A minibinder against a bacterial mRNA interferase

The binder covers a surface of a bacterial mRNA interferase where helices, strands and loops present hydrophobic side chains among charged ones. It is a 65-residue minibinder that makes contact through two helices and nearby loops. All structures and binding outcomes here come from computation, and none has been measured.

Target sequence: MSGNAKTIHRGDLFWIEPDATRGSIPGHRHPHVVIQDDVFNRSRIHTVVVCALTSNLKKANEPGNVLLEVGEGHLPTQSVVVVSQVSSVDKESLGEYIGSLSAERVEQIVDGLRFQQASFFRH

Starting binder: MAADFSDLSPEEKREILEAWRKELEELIERFGMSPEEALRYIYQWIRLPVGDEDAEEVVKAIAAQ

Predicted complex (target, then binder):
């Protein structure tokens, strides 16, 4: 029970590998940030909500996306948080821990998600 | 032991509900959403970790307050 059962916090960054058995593009693992509220993270609920990152810095131009600084979160490559790429994964599917974003950065990401969701709901 | 939302204890559920009631208040006060818009927004978030039926239960519970 102690292997990958370490506590997950909002703002934590993990490598997540695509599941090749689902017919996804085979491949390259990608960093993801935990955006799920810590009330769910510390609960026994088996899922966690994450948001994908990309090293394609042009994605910073898309509304709501958050450009991170070089080296932020101990990421190996400067990255953009892509707020449209939210998914729910099993907590046990989280790969290697990378680092953590500050609470202020997480709030920027959540604000970007709310901006996209508010625009969606007005139609 | 890993669980679905429906398997959580009343204390575990109350903690989750209280957190989302605070988010509901913030969406209305900070973002100017109507109560209905705010509840739909919260539903979209909660359905991700718990699924549609359990998310509906949560939204109904926070709306009743």
């Amino acid at each position: 029970m102690s292997g990958n059962a370490k506590t997950i916090h909002r703002g934590d960054l993990f490598w997540i590998e695509p599941d090749a058995t689902r017919g996804s593009i085979p491949g390259h693992r990608h960093p993801h940030v935990v955006i799920q509220d810590d009330v769910f993270n510390r609960s026994r609920i088996h899922t966690v909500v994450v948001c994908a990152l990309t090293s394609n810095l042009k994605k910073a131009n898309e509304p709501g996306n958050v450009l991170l600084e070089v080296g932020e979160g101990h990421l190996p490559t400067q990255s953009v948080v892509v707020v449209s790429q939210v998914s729910s994964v099993d907590k046990e599917s989280l790969g290697e821990y990378i680092g953590s974003l500050s609470a202020e950065r997480v709030e920027q990401i959540v604000d970007g998600l709310r901006f996209q969701q508010a625009s969606f709901f007005r139609h | 032991m890993a669980a679905d939302f429906s398997d959580l204890s009343p204390e575990e559920k109350r903690e989750i509900l209280e957190a989302w009631r605070k988010e509901l208040e913030e969406l209305i006060e900070r973002f100017g959403m109507s109560p209905e818009e705010a509840l739909r927004y919260i539903y979209q978030w909660i359905r991700l970790p718990v699924g549609d039926e359990d998310a509906e239960e949560v939204v109904k519970a926070i709306a009743a307050q």

At the start, the binder's N-terminal loop lies along target Arg44, Ile45 and His46. Its first helix runs from target Val39 and Phe40 to Asp111 and Arg114, and its second reaches target Val49, Leu113 and Phe121. Each trial modifies the parent, the best design so far. Substituted residues always belong to the binder.

Trial 1 puts threonine in place of Phe31, and the variant's predicted affinity comes out even with the parent's. In the first helix, the ring rests on target Arg114, whereas the smaller threonine finds no lasting partner. The contact may be dispensable, or offset by a new hydrogen bond from binder Trp45 to target Gln117. The parent is retained.

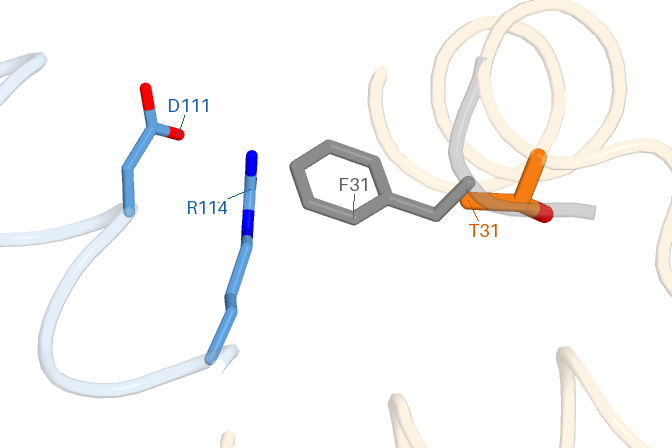
Threonine in place of Phe31 near target Asp111 and Arg114, with the old side chain gray, the new one orange and target residues blue. These views use one predicted model apiece and draw its polar contacts as dashes; a bond that most other predictions lack is treated as absent in the text.

In trial 2, isoleucine in place of Val50 seems, in the model, to favor complex formation. From the loop after the second helix, valine only grazes target Phe40 and Ile45, while isoleucine sits against both. Its extra carbon probably fills space on this hydrophobic patch. The variant becomes the parent.

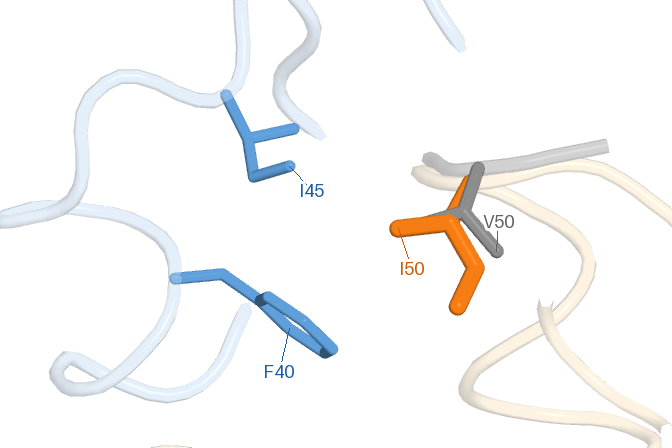
Isoleucine in place of Val50, with target Phe40 and Ile45.

Trial 3 introduces isoleucine in place of Ala2, which confers diminished predicted binding. Alanine in the N-terminal loop lies against target His46, and the variant cannot be placed reliably on the target. A bulky, branched side chain may fit poorly here. The parent stands.

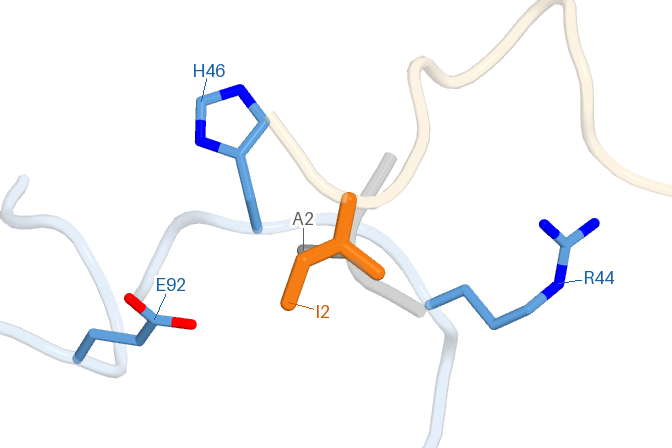
Isoleucine in place of Ala2, with target Arg44, His46 and Glu92.

For trial 4, with histidine in place of Asp4 and glutamine in place of Leu8, predicted binding is sharply down. In the parent's N-terminal loop, Asp4 hydrogen-bonds to target His46, and Leu8 lies against target Arg44 and Ile45. The variant's position is uncertain, and either the altered hydrogen-bonding group or the loss of a hydrophobic side chain could be responsible. Neither substitution is kept.

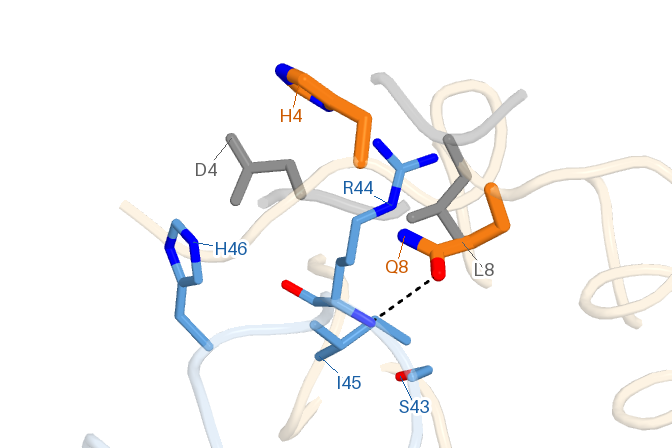
Histidine in place of Asp4 and glutamine in place of Leu8, with target Ser43, Arg44, Ile45 and His46.

Trial 5 combines valine in place of Leu8 with glutamine in place of Leu48, and computed affinity falls far behind the parent's. Leu48, in the second helix, contacts target Val49 and forms a backbone hydrogen bond with target Ser88. No dependable arrangement emerges for the variant. Valine shortens the reach toward target Ile45 and glutamine brings polarity to a hydrophobic contact, but their effects cannot be separated. Both are dropped.

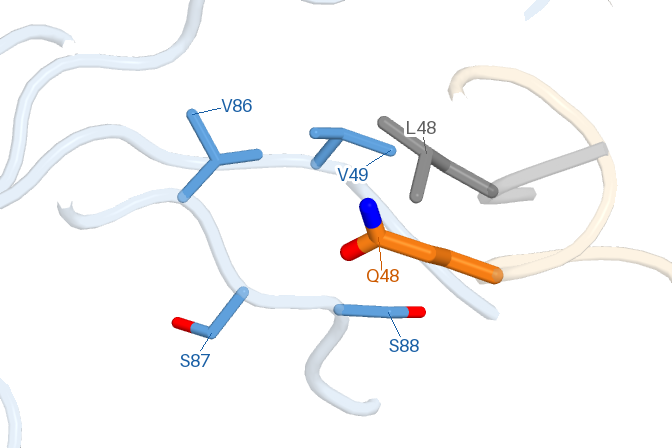
Glutamine in place of Leu48, with target Val49, Val86, Ser87 and Ser88.

In trial 6, glutamate in place of Leu8 is predicted to strongly disfavor complex formation. Although target Arg44 offers an opposite charge, the model finds no convincing placement. This single substitution suggests that position 8 needs to cover target Ile45 with nonpolar surface, which a carboxylate does poorly. Leucine stays.

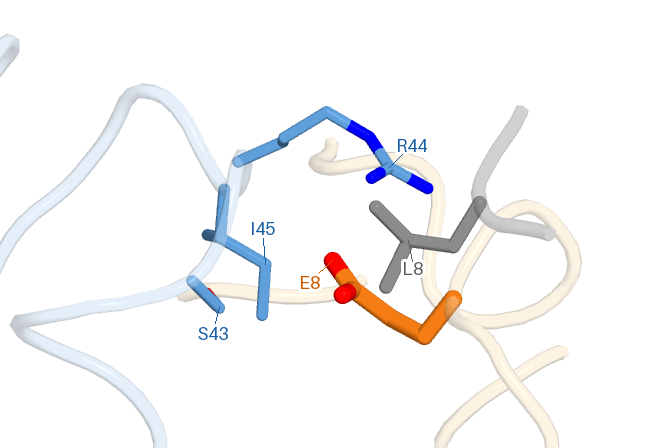
Glutamate in place of Leu8, with target Ser43, Arg44 and Ile45.

Trial 7 pairs aspartate in place of Glu23 with serine in place of Ile46, conferring greatly diminished modelled binding. In the parent, Glu23 on the first helix forms a salt bridge with target Arg114, and Ile46 on the second touches target Phe40. The variant's contacts are unresolved. The shorter acid may fall short of the arginine, or the small, polar serine may leave the ring uncovered. The parent is unchanged.

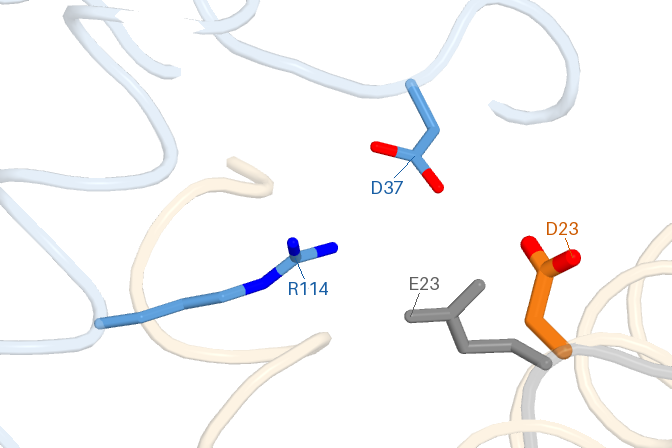
Aspartate in place of Glu23, with target Asp37 and Arg114, the variant overlaid on the parent's pose.

For trial 8, with lysine in place of Leu24, leucine in place of Trp45 and valine in place of Ile50, predicted binding is flat. Position 24 has no persistent target contact in either form. Leucine at 45 keeps target Leu113 but gives up target Ile35, and valine loosens the contact with target Phe40 and Ile45. A new salt bridge from binder Arg30 to target Asp111 might compensate, though it is unclear why undoing trial 2 shows no cost. The variant is set aside.

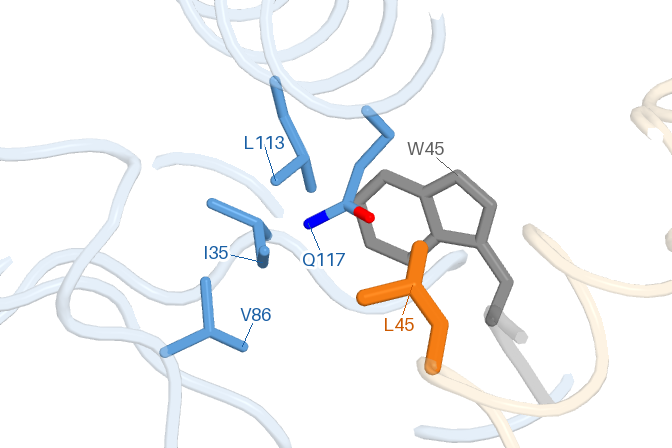
Leucine in place of Trp45, with target Ile35, Val86, Leu113 and Gln117.

Trial 9 brings serine in place of Met1, isoleucine in place of Ala19 and tyrosine in place of Met33, and predicted affinity comes out ahead. Serine loses a backbone hydrogen bond to target Arg44, and Ile19 meets target Val39 as alanine did. In the loop between the helices, Met33 has no stable partner, but tyrosine lies on target Ala118 and hydrogen-bonds to the backbone of target Arg114 and Ala118. These bonds could explain the gain, although this trial does not isolate them. All three substitutions are carried forward.

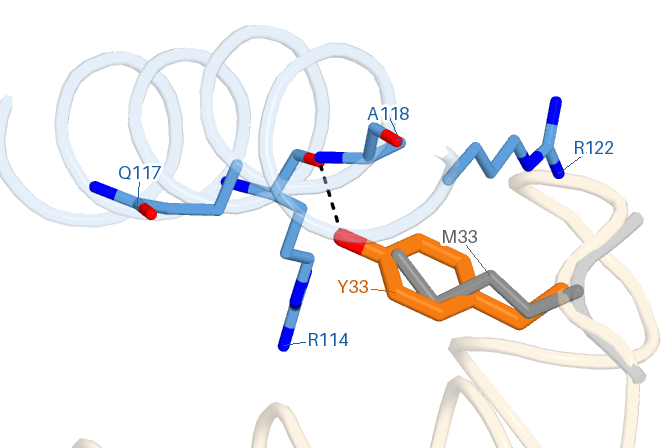
Tyrosine in place of Met33, with target Arg114, Gln117, Ala118 and Arg122, the parent overlaid on the variant's pose.

In trial 10, methionine in place of Tyr33 appears to strongly disfavor the modelled complex, leaving the binder's position uncertain. Methionine has neither the ring nor the hydroxyl, which supports a role for tyrosine as an anchor on the target helix. Earlier parents tolerate methionine, however, so the size of the loss may depend on the other changes from trial 9. Tyrosine stays.

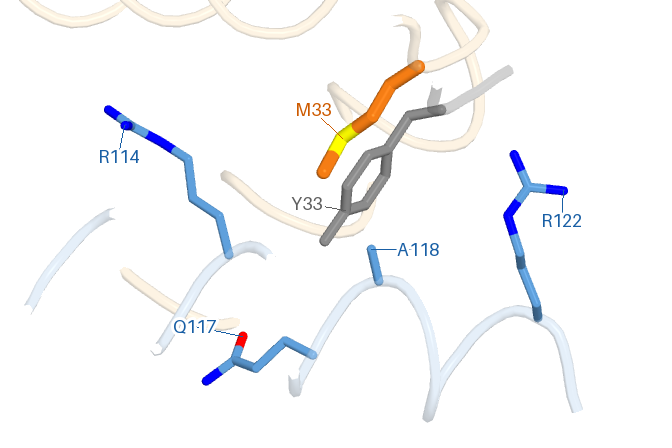
Methionine in place of Tyr33, with target Arg114, Gln117, Ala118 and Arg122.

Trial 11 uses tryptophan in place of Phe31, arginine in place of Gly32 and lysine in place of Arg40, conferring essentially no change in computed binding. Tryptophan covers target Asp111, Arg114 and Phe115, as phenylalanine does in this parent. Position 32 keeps its backbone hydrogen bond to target Arg122, and lysine in the second helix settles closer to target Phe121. Largely preserved contacts are consistent with the outcome, and the parent is retained.

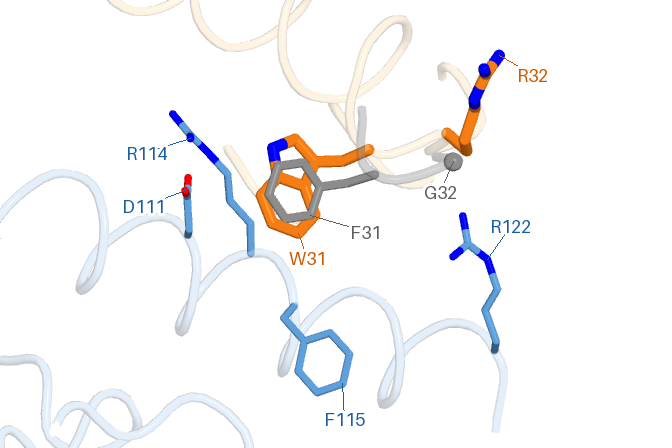
Tryptophan in place of Phe31 and arginine in place of Gly32, with target Asp111, Arg114, Phe115 and Arg122.

For trial 12, with leucine in place of Ala3, histidine in place of Arg30 and tryptophan in place of Tyr41, predicted binding is far down. In the parent, Ala3 touches target Ile45, Arg30 pairs with target Asp111, and Tyr41 lies against target Arg114, Gln117 and Phe121. The variant has no well-defined placement. Crowding by either larger side chain, or loss of the salt bridge, is plausible. None is adopted.

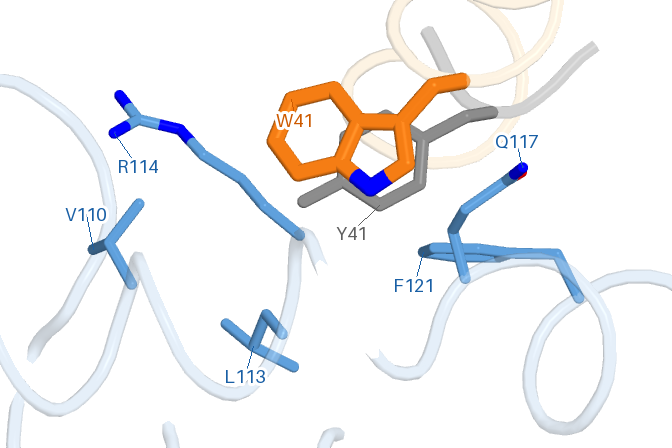
Tryptophan in place of Tyr41, with target Val110, Leu113, Arg114, Gln117 and Phe121.

Trial 13 places glutamine at Glu12 and aspartate at Glu26, both in the first helix, and modelled affinity comes out behind. Glu12 rests on target Val39, which glutamine only brushes. Glu26 forms a salt bridge with target Arg114, close to the like charge of target Glu107, while aspartate hardly reaches the arginine. Either weakened contact could contribute. The parent stands.

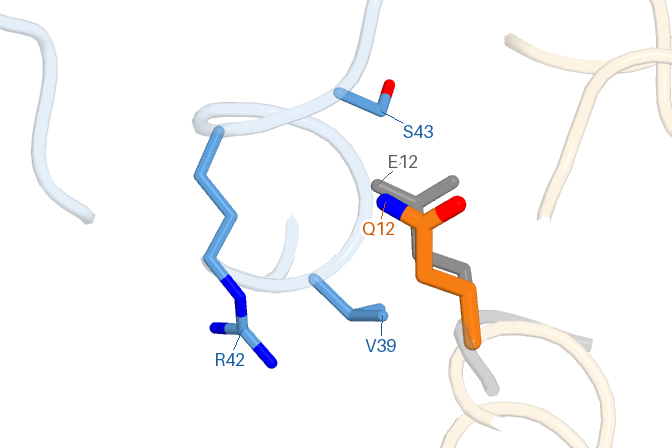
Glutamine in place of Glu12, with target Val39, Arg42 and Ser43.

In trial 14, phenylalanine in place of Leu8 is predicted to strongly favor complex formation. Leucine contacts only target Ile45 in this parent, whereas the ring also spans target Phe40 and Ser43. Broader hydrophobic coverage is the likely reason, consistent with the poor predictions for variants carrying smaller or polar residues here. The variant becomes the parent.

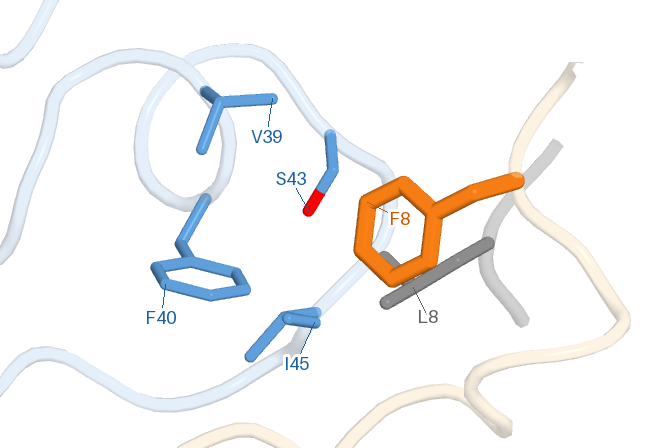
Phenylalanine in place of Leu8, with target Val39, Phe40, Ser43 and Ile45.

Trial 15 tests methionine in place of Trp45, which confers no clear change in predicted binding. Tryptophan touches target Val86 and Leu113, and methionine keeps only Leu113. As with leucine in trial 8, a smaller hydrophobic side chain seems sufficient. The parent keeps tryptophan.

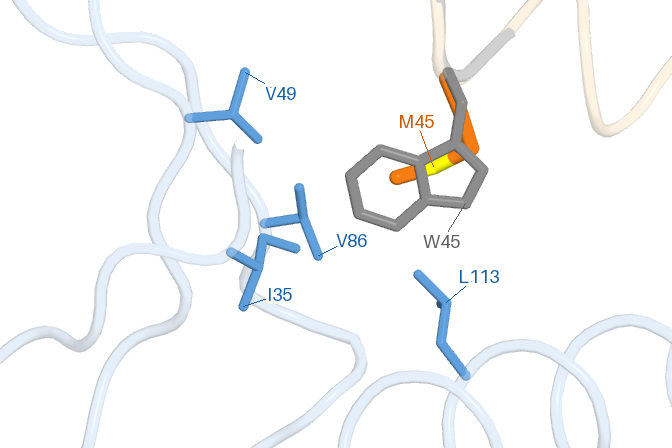
Methionine in place of Trp45, with target Ile35, Val49, Val86 and Leu113.

For trial 16, with arginine in place of Glu18 and isoleucine in place of Glu26, computed binding is up. Neither residue at 18 engages the target steadily. Glu26 only skims target Arg114 in this parent, while isoleucine lies against it, perhaps along its aliphatic stem. Removing an acid near target Glu107 may also help, but an indirect effect of Arg18 cannot be excluded. Both substitutions are carried forward.

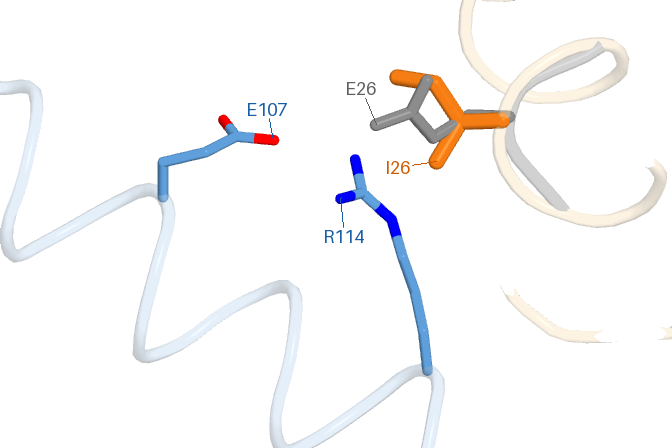
Isoleucine in place of Glu26, with target Glu107 and Arg114.

Trial 17 combines isoleucine in place of Ala2, methionine in place of Trp45 and leucine in place of Ile46, and predicted affinity falls far behind. In the parent, Ala2 has no regular partner, Trp45 contacts target Val86 and Leu113, and Ile46 meets target Phe40. The variant cannot be positioned reliably. Earlier single substitutions cast more suspicion on Ile2 than on Met45, while Leu46 is untested alone. The parent is retained.

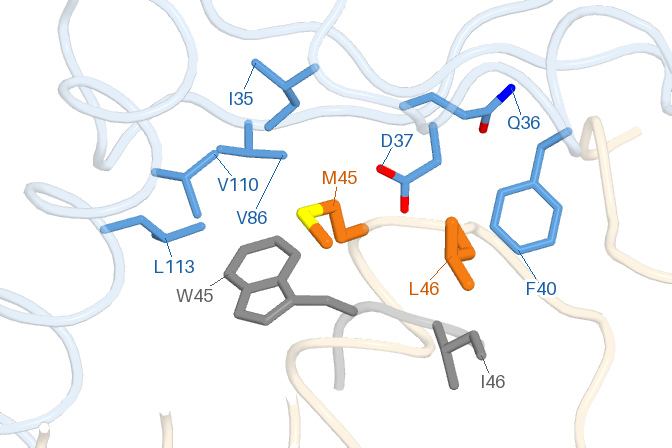
Methionine in place of Trp45 and leucine in place of Ile46, with target residues including Phe40, Val86 and Leu113, the variant overlaid on the parent's pose.

The best design overall is that of trial 16, which differs from the start by Ser1, Phe8, Arg18, Ile19, Ile26, Tyr33 and Ile50. It is predicted to bind far better than the starting binder, and its interface is modelled with confidence.

Final binder: SAADFSDFSPEEKREILRIWRKELEILIERFGYSPEEALRYIYQWIRLPIGDEDAEEVVKAIAAQ

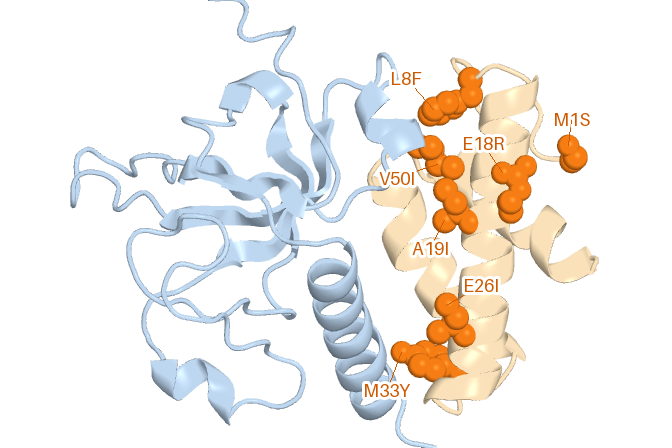
The final complex, with the target pale blue, the binder pale orange and side chains that differ from the start as orange spheres.

The predictions favor a binder that holds two regions of this target. Around target Phe40 and Ile45, they favor ample hydrophobic side chains: phenylalanine at binder position 8 and isoleucine at 50, with Ile16, Ile46 and Pro49 also surrounding Phe40. Along the target helix bearing Arg114 and Ala118, they favor tyrosine at 33, which offers both a ring and hydrogen bonds to the backbone. The best design also keeps Tyr41 and the salt bridges from Glu23 to target Arg114 and Arg30 to target Asp111, and adds isoleucine at 26, though none of these is tested alone.

Binder position 31 tolerates varied side chains, and 45 accepts smaller hydrophobic ones. The predictions argue against glutamate at 8, isoleucine at 2 and giving up Tyr33. On the weaker evidence of combined substitutions, they also discourage other small or polar residues at 8, polar residues at 46 and 48, and shortening the acids that face target Arg114.